The starting design is an 85-residue helical minibinder, modelled with its second helix lying across a bacterial transferase. All the structures and outcomes described here are computed predictions, and none has been checked by experiment.

Target sequence: MEKITEIYLLGLGRNTPVFIDIAEQAGYTILGLYHYNDELTGEVSQGYPVLGSYHDLLSQQSLKGKAFLLTMGNNDIRQKLAKNIRYLNGETPAIIHPMAVVSRFAQVGCGVVVSPFSYIQAYSKIGDDTIILSHVNISHNNTVGKACFFAGSVVLGAYTQVRNQAFFGIGAKTISDKVQYVGEQAFIGAGALVTADIPDYATVAGIPARVIKINKPDSR

Starting binder sequence: MSEEERKKKLLKKFKKALKILEEIAEEIEPEGTPEAEELEALTTQFEAAIMSFEHSKNPEYPKKAAFNILEKLADVLERIAEKRR

This is the structural model for those sequences.
């Protein structure tokens, strides 16, 4: 089967051109955009047609033969939409910018975006639907969960388990040998220097990072 | 009550229903059954319809979609309940 080289984008926002650039430089031709509502349907945005809402897309019986790039920073919404696309037999390929470096010993899931100048080192595993922005270093022997977000210039130290939907703000860093665990849906503030494990649902910030609050969901 | 007030009231109810459905879908997701996958998919489709309903100047289309999806959700939940008896 021939590799799909045409792609649709979900999400219209200030960052949409960034993902357009990544997709095009990774060899994709963009066929259109989807927005969370129907207000822009039929218009042109960023030079591409807005084809419908997420609901319009997901109401189709099958997405077989089509590929999709999800661009939203909200980890939960991104993961839900990506899983539904795959349930409808659509593809969410890993989109790796040519200026990114991914070790031949690393594993990258579907729906992953790797931006320019980022390095995924040996024996690291990146779960489905994780977004890695520019200048991010994922050190060796990391297990990164699904639908995580790494903003620009993040450094993840080695031998760390990052659980699902963790969010790393711009310039955040974790220290190897001091941090083995970053909790589910943890939020690491911009520029934070993480020197200890982070609990599930924690918001942390500062140098050194401290827990500001725990955002535990009612049913978890 | 105005149309806008009616919309806001219905949206609040939709968001409550969505939260409950998400909790149920998450609880049964580890079972890996076709019904668990269908519930998760329909719950996401309901959320997408609600997003459109909330921000649409012509909310009747996404409102109808949300109720149609609720009907499908009720059907899958009934099938799940039958299997647990």
């Amino acid at each position: 089967m021939e590799k799909i080289t045409e792609i649709y984008l979900l999400g219209l926002g200030r960052n949409t051109p960034v993902f357009i650039d990544i997709a095009e430089q990774a060899g994709y031709t963009i066929l259109g955009l989807y927005h969370y509502n129907d207000e822009l349907t039929g218009e042109v945005s960023q030079g591409y047609p807005v084809l419908g809402s997420y609901h319009d897309l997901l109401s189709q019986q099958s997405l077989k033969g089509k590929a999709f790039l999800l661009t939203m920073g909200n980890n939960d919404i991104r993961q839900k939409l990506a899983k539904n696309i795959r349930y409808l037999n659509g593809e969410t390929p890993a989109i790796i910018h040519p200026m990114a470096v991914v070790s031949r010993f690393a594993q990258v899931g579907c729906g992953v975006v790797v931006s320019p100048f980022s390095y995924i080192q040996a024996y690291s595993k990146i779960g489905d639907d994780t977004i890695i922005l520019s200048h991010v270093n994922i050190s060796h022997n990391n297990t990164v969960g699904k639908a995580c977000f790494f903003a620009g210039s993040v450094v993840l130290g080695a031998y760390t388990q990052v659980r699902n939907q963790a969010f790393f703000g711009i310039g955040a860093k974790t220290i190897s040998d001091k941090v083995q665990y970053v909790g589910e849906q943890a939020f690491i503030g911009a520029g934070a220097l993480v020197t200890a494990d982070i609990p599930d649902y924690a918001t942390v910030a500062g140098i050194p990072a401290r827990v500001i609050k725990i955002n535990k969901p009612d049913s978890r | 009550m105005s149309e806008e007030e009616r919309k806001k009231k219905l949206l609040k109810k939709f968001k409550k229903a969505l939260k409950i459905l998400e909790e149920i879908a998450e609880e049964i997701e580890p079972e890996g059954t076709p019904e668990a996958e269908e519930l998760e998919a329909l719950t996401t489709q309901f959320e997408a319809a609600i997003m459109s309903f909330e921000h649409s100047k012509n909310p009747e289309y996404p409102k109808k979609a949300a109720f149609n999806i609720l009907e499908k959700l009720a059907d899958v939940l009934e099938r799940i309940a039958e299997k647990r008896r």

Along the binder's second helix, Ala41 rests against target Tyr87, Thr44 against Lys80, Leu81 and Asn84, and Gln45 against Leu58. Further on, binder Ala48 and Met51 cover a patch formed by target Tyr54, His55 and Ile77. Binder Glu22 and Glu47 form salt bridges with target Lys80, and binder Glu40 pairs with target Lys83. From the third helix, binder Tyr61 reaches target His55 and Asp56. Every mutation below is made in the binder.

The first design changes glutamate 22 to lysine, methionine 51 to isoleucine and isoleucine 69 to phenylalanine, and it ranks far worse than the start. It cannot be placed reliably on the target, so its new contacts are unknown. Lysine may repel target Lys80, the former partner of Glu22, but the three effects cannot be separated.

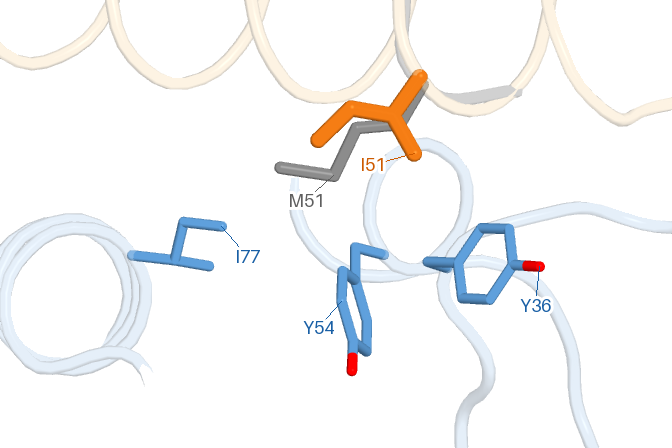
Methionine 51 to isoleucine, overlaid on the earlier design's pose, with the old side chain gray, the new one orange and target Tyr36, Tyr54 and Ile77 blue. Only one of the repeated predictions is pictured each time, with dashes for its possible hydrogen bonds; only those that persist from model to model count as bonds in the text.

Changing alanine 41 to phenylalanine in the starting design brings a large predicted loss. Alanine touched target Tyr87 and hydrogen-bonded through its backbone to Asn84. The mutant has no dependable pose from which to read a cause, and the start remains the best design so far.

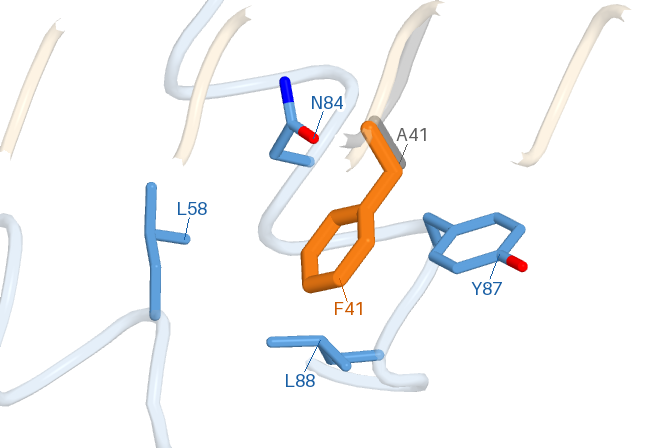
Alanine 41 to phenylalanine, with target Leu58, Asn84, Tyr87 and Leu88.

Tyrosine 61 to lysine is predicted to strengthen binding. The tyrosine lay against target His55 and hydrogen-bonded to Asp56, whereas lysine gives up the ring contact and forms a salt bridge with that aspartate. A positive charge appears to suit this acidic edge of the site, and Lys61 is carried forward.

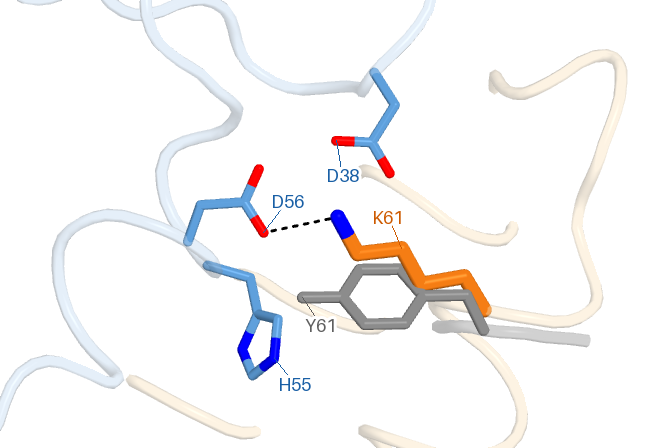
Tyrosine 61 to lysine, with target Asp38, His55 and Asp56.

With Lys61 in place, alanine 41 to phenylalanine ranks worse than the best design so far. The ring reaches target Asn84, Tyr87 and Leu88, but Asn84 loses its hydrogen bonds to the binder's residue 41 backbone and Gln45. New bonds form, including one from binder Thr44 to Asn84, yet they seem not to repay the rearrangement.

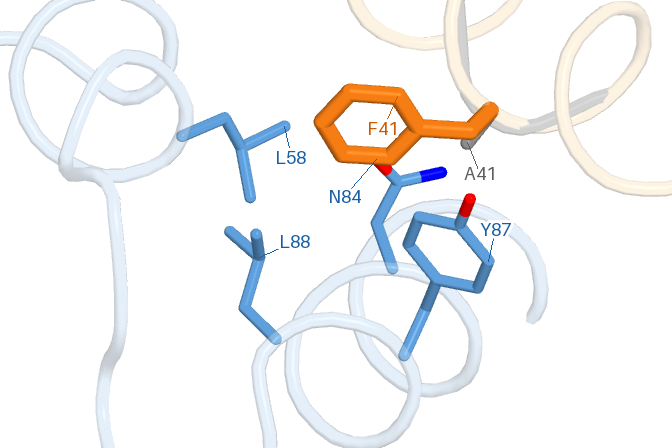
Alanine 41 to phenylalanine, beside target Leu58, Asn84, Tyr87 and Leu88.

The design with threonine 44 to isoleucine is predicted to bind far more weakly. Isoleucine keeps threonine's contacts with target Lys80 and Asn84 but loses the one with Leu81. So modest a change does not readily explain the size of the loss, and Thr44 stays.

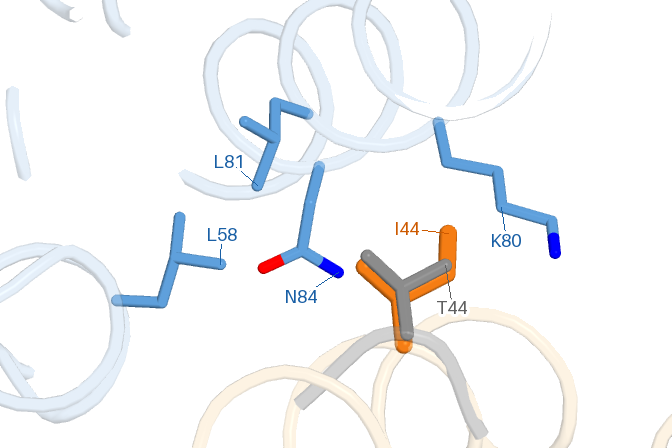
Threonine 44 to isoleucine, with target Leu58, Lys80, Leu81 and Asn84.

Alanine 41 to histidine leaves the ranking about the same. Histidine preserves the backbone bond to target Asn84 and the contact with Tyr87, and adds its own hydrogen bond to Asn84. Binder Gln45 meanwhile loses its bond to that asparagine, so the exchange may simply cancel out. The mutation is not kept.

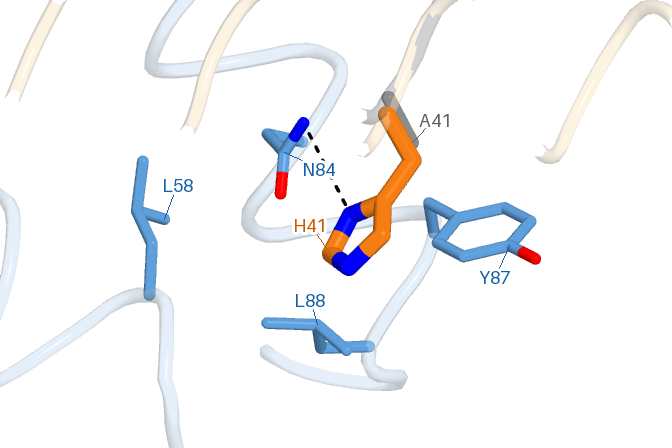
Alanine 41 to histidine, with target Leu58, Asn84, Tyr87 and Leu88.

Alanine 48 to methionine gives a predicted gain. Alanine reached only target Tyr54 and His55, while the longer, flexible methionine also extends to Ile77 and Leu81. Filling this largely nonpolar space probably outweighs the loss of binder Glu26's salt bridge to target Arg220 and binder Ala65's contact with target His55. Binder Glu37 also comes to touch target Tyr87. Met48 joins Lys61 in the best design so far.

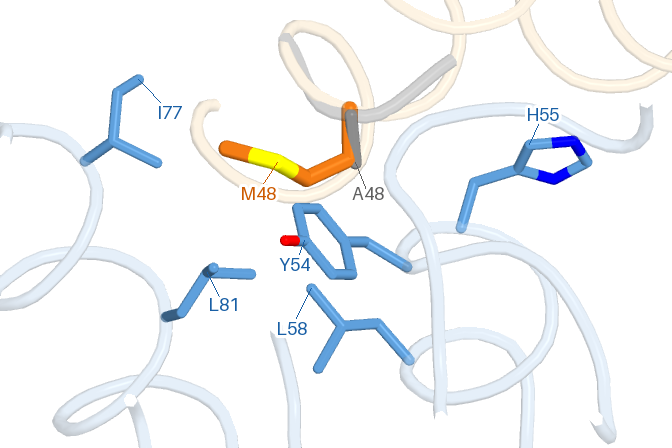
Alanine 48 to methionine, with target Tyr54, His55, Leu58, Ile77 and Leu81.

On this background, threonine 44 to isoleucine makes no appreciable predicted difference and is not retained. Both side chains meet target Lys80 and Asn84, though binder Glu37 loses touch with Tyr87. The same mutation was very costly before Met48 arrived. Perhaps position 44 matters less now that methionine has taken over the contact with target Leu81.

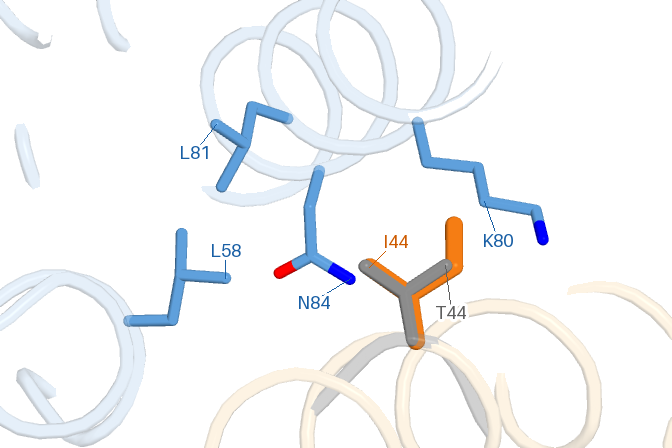
Threonine 44 to isoleucine, beside target Leu58, Lys80, Leu81 and Asn84.

Mutating the binder's histidine 55 to alanine produces a design that ranks about level. Alanine still touches target Tyr36 and Asn37, although the backbone hydrogen bond to Asn37 disappears. Neither that bond nor the ring seems essential, but with nothing gained the histidine stays.

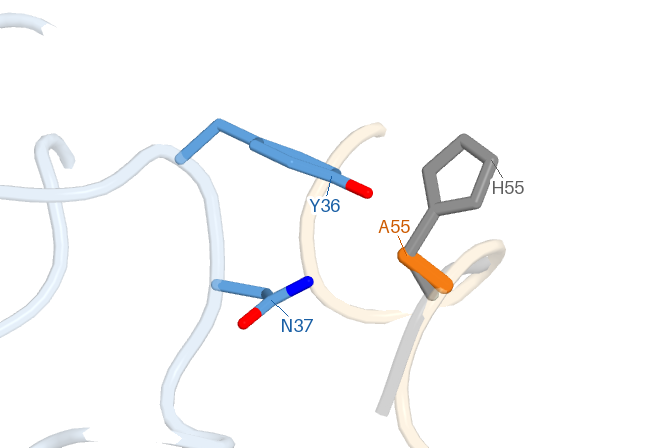
Binder histidine 55 to alanine, with target Tyr36 and Asn37.

Methionine 51 to arginine leaves predicted binding essentially unchanged. Methionine lay against target Tyr36, and arginine leans on Ile77 instead, without forming a salt bridge. Its long hydrocarbon stem may stand in for methionine while its charge adds little. Met51 is retained.

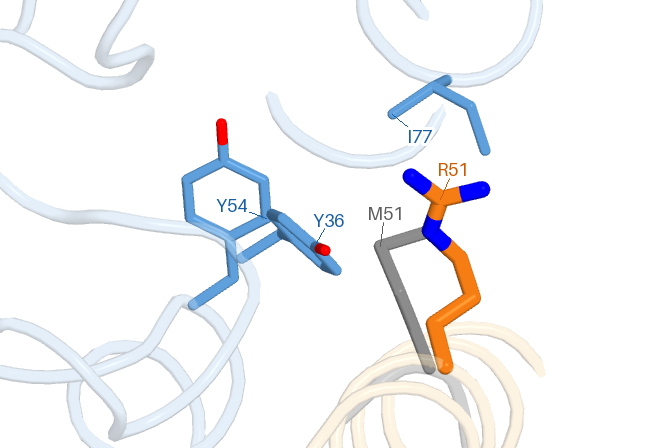
Methionine 51 to arginine, with target Tyr36, Tyr54 and Ile77.

The next design combines glutamate 22 to aspartate, alanine 41 to valine and methionine 48 to glutamine, and is predicted to bind more weakly. Aspartate keeps the salt bridge to target Lys80, and valine keeps the backbone bond to Asn84 while touching Asn84 and Tyr87. Glutamine still meets target Tyr54, His55 and Leu81 but no longer Ile77, and binder Gln45 comes away from target Leu58. A polar amide in a nonpolar space is a plausible cause, though it is not tested alone. All three mutations are dropped.

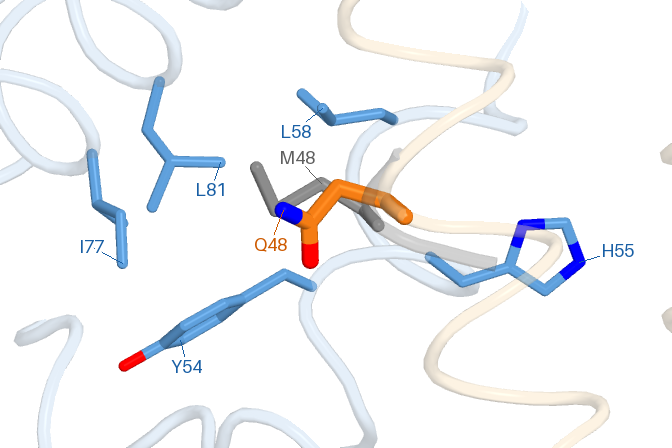
Methionine 48 to glutamine, with target Tyr54, His55, Leu58, Ile77 and Leu81.

With glutamate 38 to phenylalanine, the ranking holds steady. Either side chain only grazes target Tyr87, so the ring presumably finds too little surface to bury. The glutamate remains.

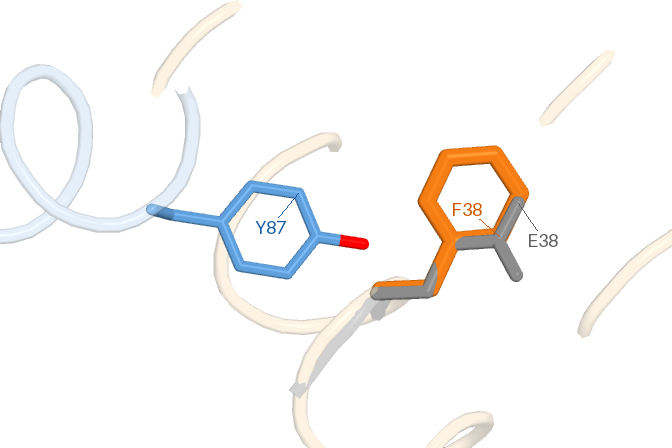
Glutamate 38 to phenylalanine, with target Tyr87.

Another design combines alanine 41 to phenylalanine, threonine 44 to isoleucine and glutamine 45 to threonine, and is predicted to bind more tightly. Phe41 spreads over target Asn84, Tyr87 and Leu88, this time keeping its backbone bond to Asn84. Ile44 maintains the contacts with target Lys80 and Asn84, and Thr45, like the glutamine before it, touches Leu58 and hydrogen-bonds to Asn84. Binder Glu37 loses its contact with Tyr87.

The shorter residue at 45 may let the ring settle without disrupting the bonds to Asn84. However, Met48 was also absent when phenylalanine was tried before, so no single mutation can take the credit. All three pass into the best design so far.

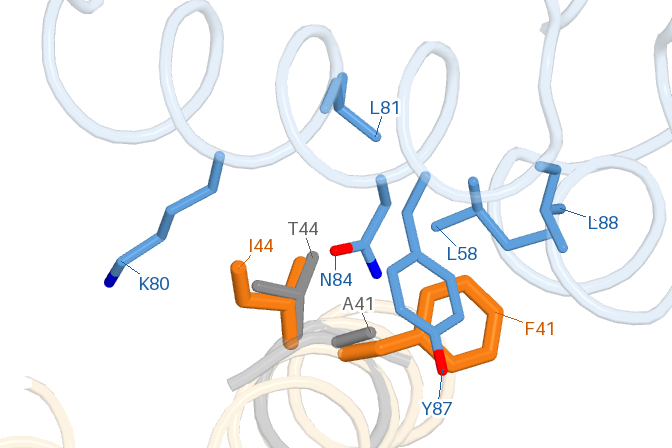
Alanine 41 to phenylalanine and threonine 44 to isoleucine, with target Leu58, Lys80, Leu81, Asn84, Tyr87 and Leu88.

Asparagine 58 to leucine, in the loop after the binder's second helix, is predicted to be neutral. Both residues merely brush target Glu39, which probably offers a nonpolar side chain little to work with. The change is set aside.

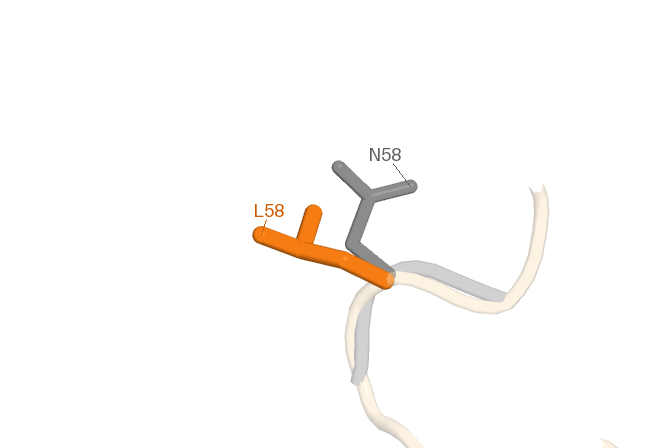
Binder asparagine 58 to leucine, with no target residue near enough to draw.

Glutamate 38 to arginine ranks alongside the best design so far and is not adopted. Contact with target Tyr87 is marginal before and after. Acidic, aromatic and basic residues have now fared alike here, suggesting that the position lies outside the working interface.

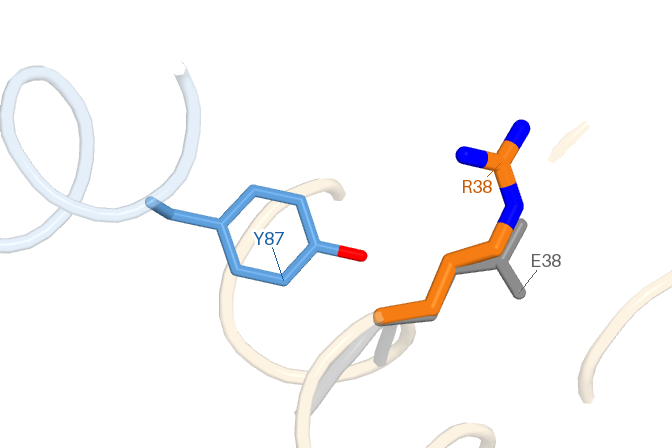
Glutamate 38 to arginine, with target Tyr87.

Together, glutamate 38 to isoleucine, phenylalanine 41 to leucine and proline 62 to tyrosine are predicted to weaken binding greatly. Residue 38 still hardly reaches target Tyr87. Leucine touches the same target residues as phenylalanine but loses the backbone bond to Asn84, and binder Thr45 leaves target Leu58 and Asn84 for His55. Where proline only skimmed target Asp38 and His55, tyrosine presses against them and hydrogen-bonds to Ser53. These new contacts may come at the price of shifting the second helix, although the mutation responsible is unclear. None is kept.

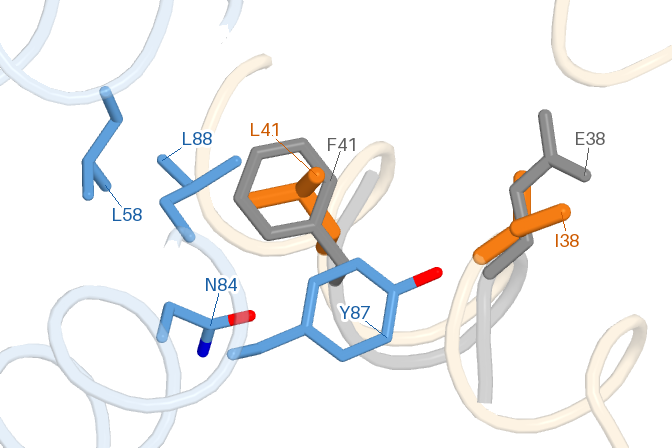
Phenylalanine 41 to leucine and glutamate 38 to isoleucine, with target Leu58, Asn84, Tyr87 and Leu88.

Lysine 61 to arginine yields neither a predicted gain nor a loss. By now the lysine forms salt bridges with target Asp38 and Asp56, and arginine reproduces both. The positive charge seems to matter more than the group that carries it, and lysine stays.

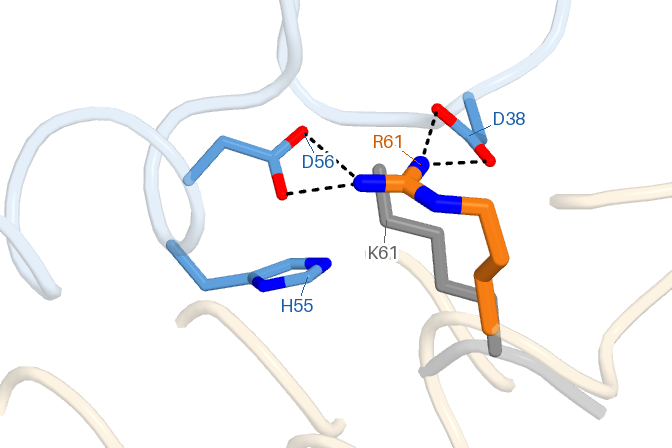
Lysine 61 to arginine, with target Asp38, His55 and Asp56.

Serine 52 to threonine ranks about the same and is not taken up. Serine touched target Asn37, and threonine adds contacts with Ser53 and His55 and a hydrogen bond to the backbone of Tyr36. These may be offset elsewhere, since binder Lys61 loses its salt bridge to target Asp38 and binder Thr45 its contact with Leu58.

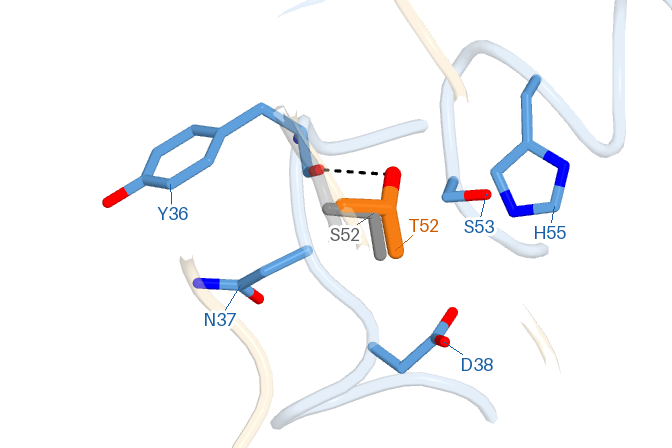
Serine 52 to threonine, with target Tyr36, Asn37, Asp38, Ser53 and His55.

The best design overall carries alanine 41 to phenylalanine, threonine 44 to isoleucine, glutamine 45 to threonine, alanine 48 to methionine and tyrosine 61 to lysine. It ranks far better than the start, and its interface is predicted with confidence.

Final binder sequence: MSEEERKKKLLKKFKKALKILEEIAEEIEPEGTPEAEELEFLTITFEMAIMSFEHSKNPEKPKKAAFNILEKLADVLERIAEKRR

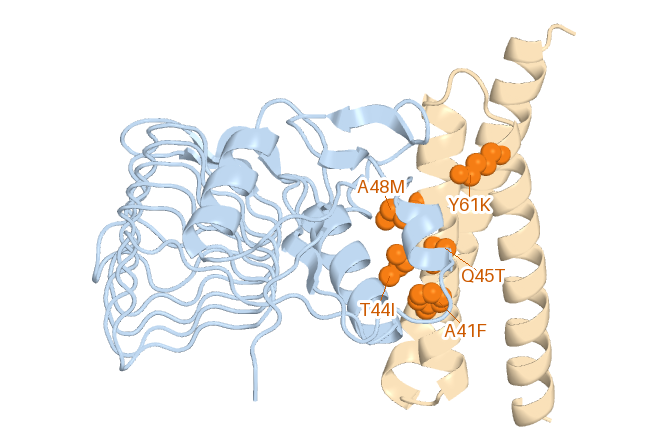
The whole final complex, with the target pale blue, the binder pale orange and the side chains that differ from the start as orange spheres.

Against this target, the predictions favor an interface carried by binder positions 41, 44, 45 and 48, with support from 61. Position 48 does best with a long, flexible, nonpolar side chain that reaches target Ile77 and Leu81. Phe41, Ile44 and Thr45 are favored as a set alongside Met48, covering the surface from target Lys80 to Leu88 while preserving hydrogen bonds to Asn84. Position 61 suits lysine or arginine facing target Asp38 and Asp56. Binder glutamates remain paired with target Lys80 and Lys83, though their contribution is never isolated.

The predictions argue against placing phenylalanine at 41 or isoleucine at 44 without suitable neighbors, and against combinations that cost target Asn84 its hydrogen bonds from binder positions 41 and 45. More tentatively, they discourage a polar residue at 48 or a positive charge at 22. The single mutations tried at binder positions 38, 51, 52, 55 and 58 make little predicted difference, even when they add contacts.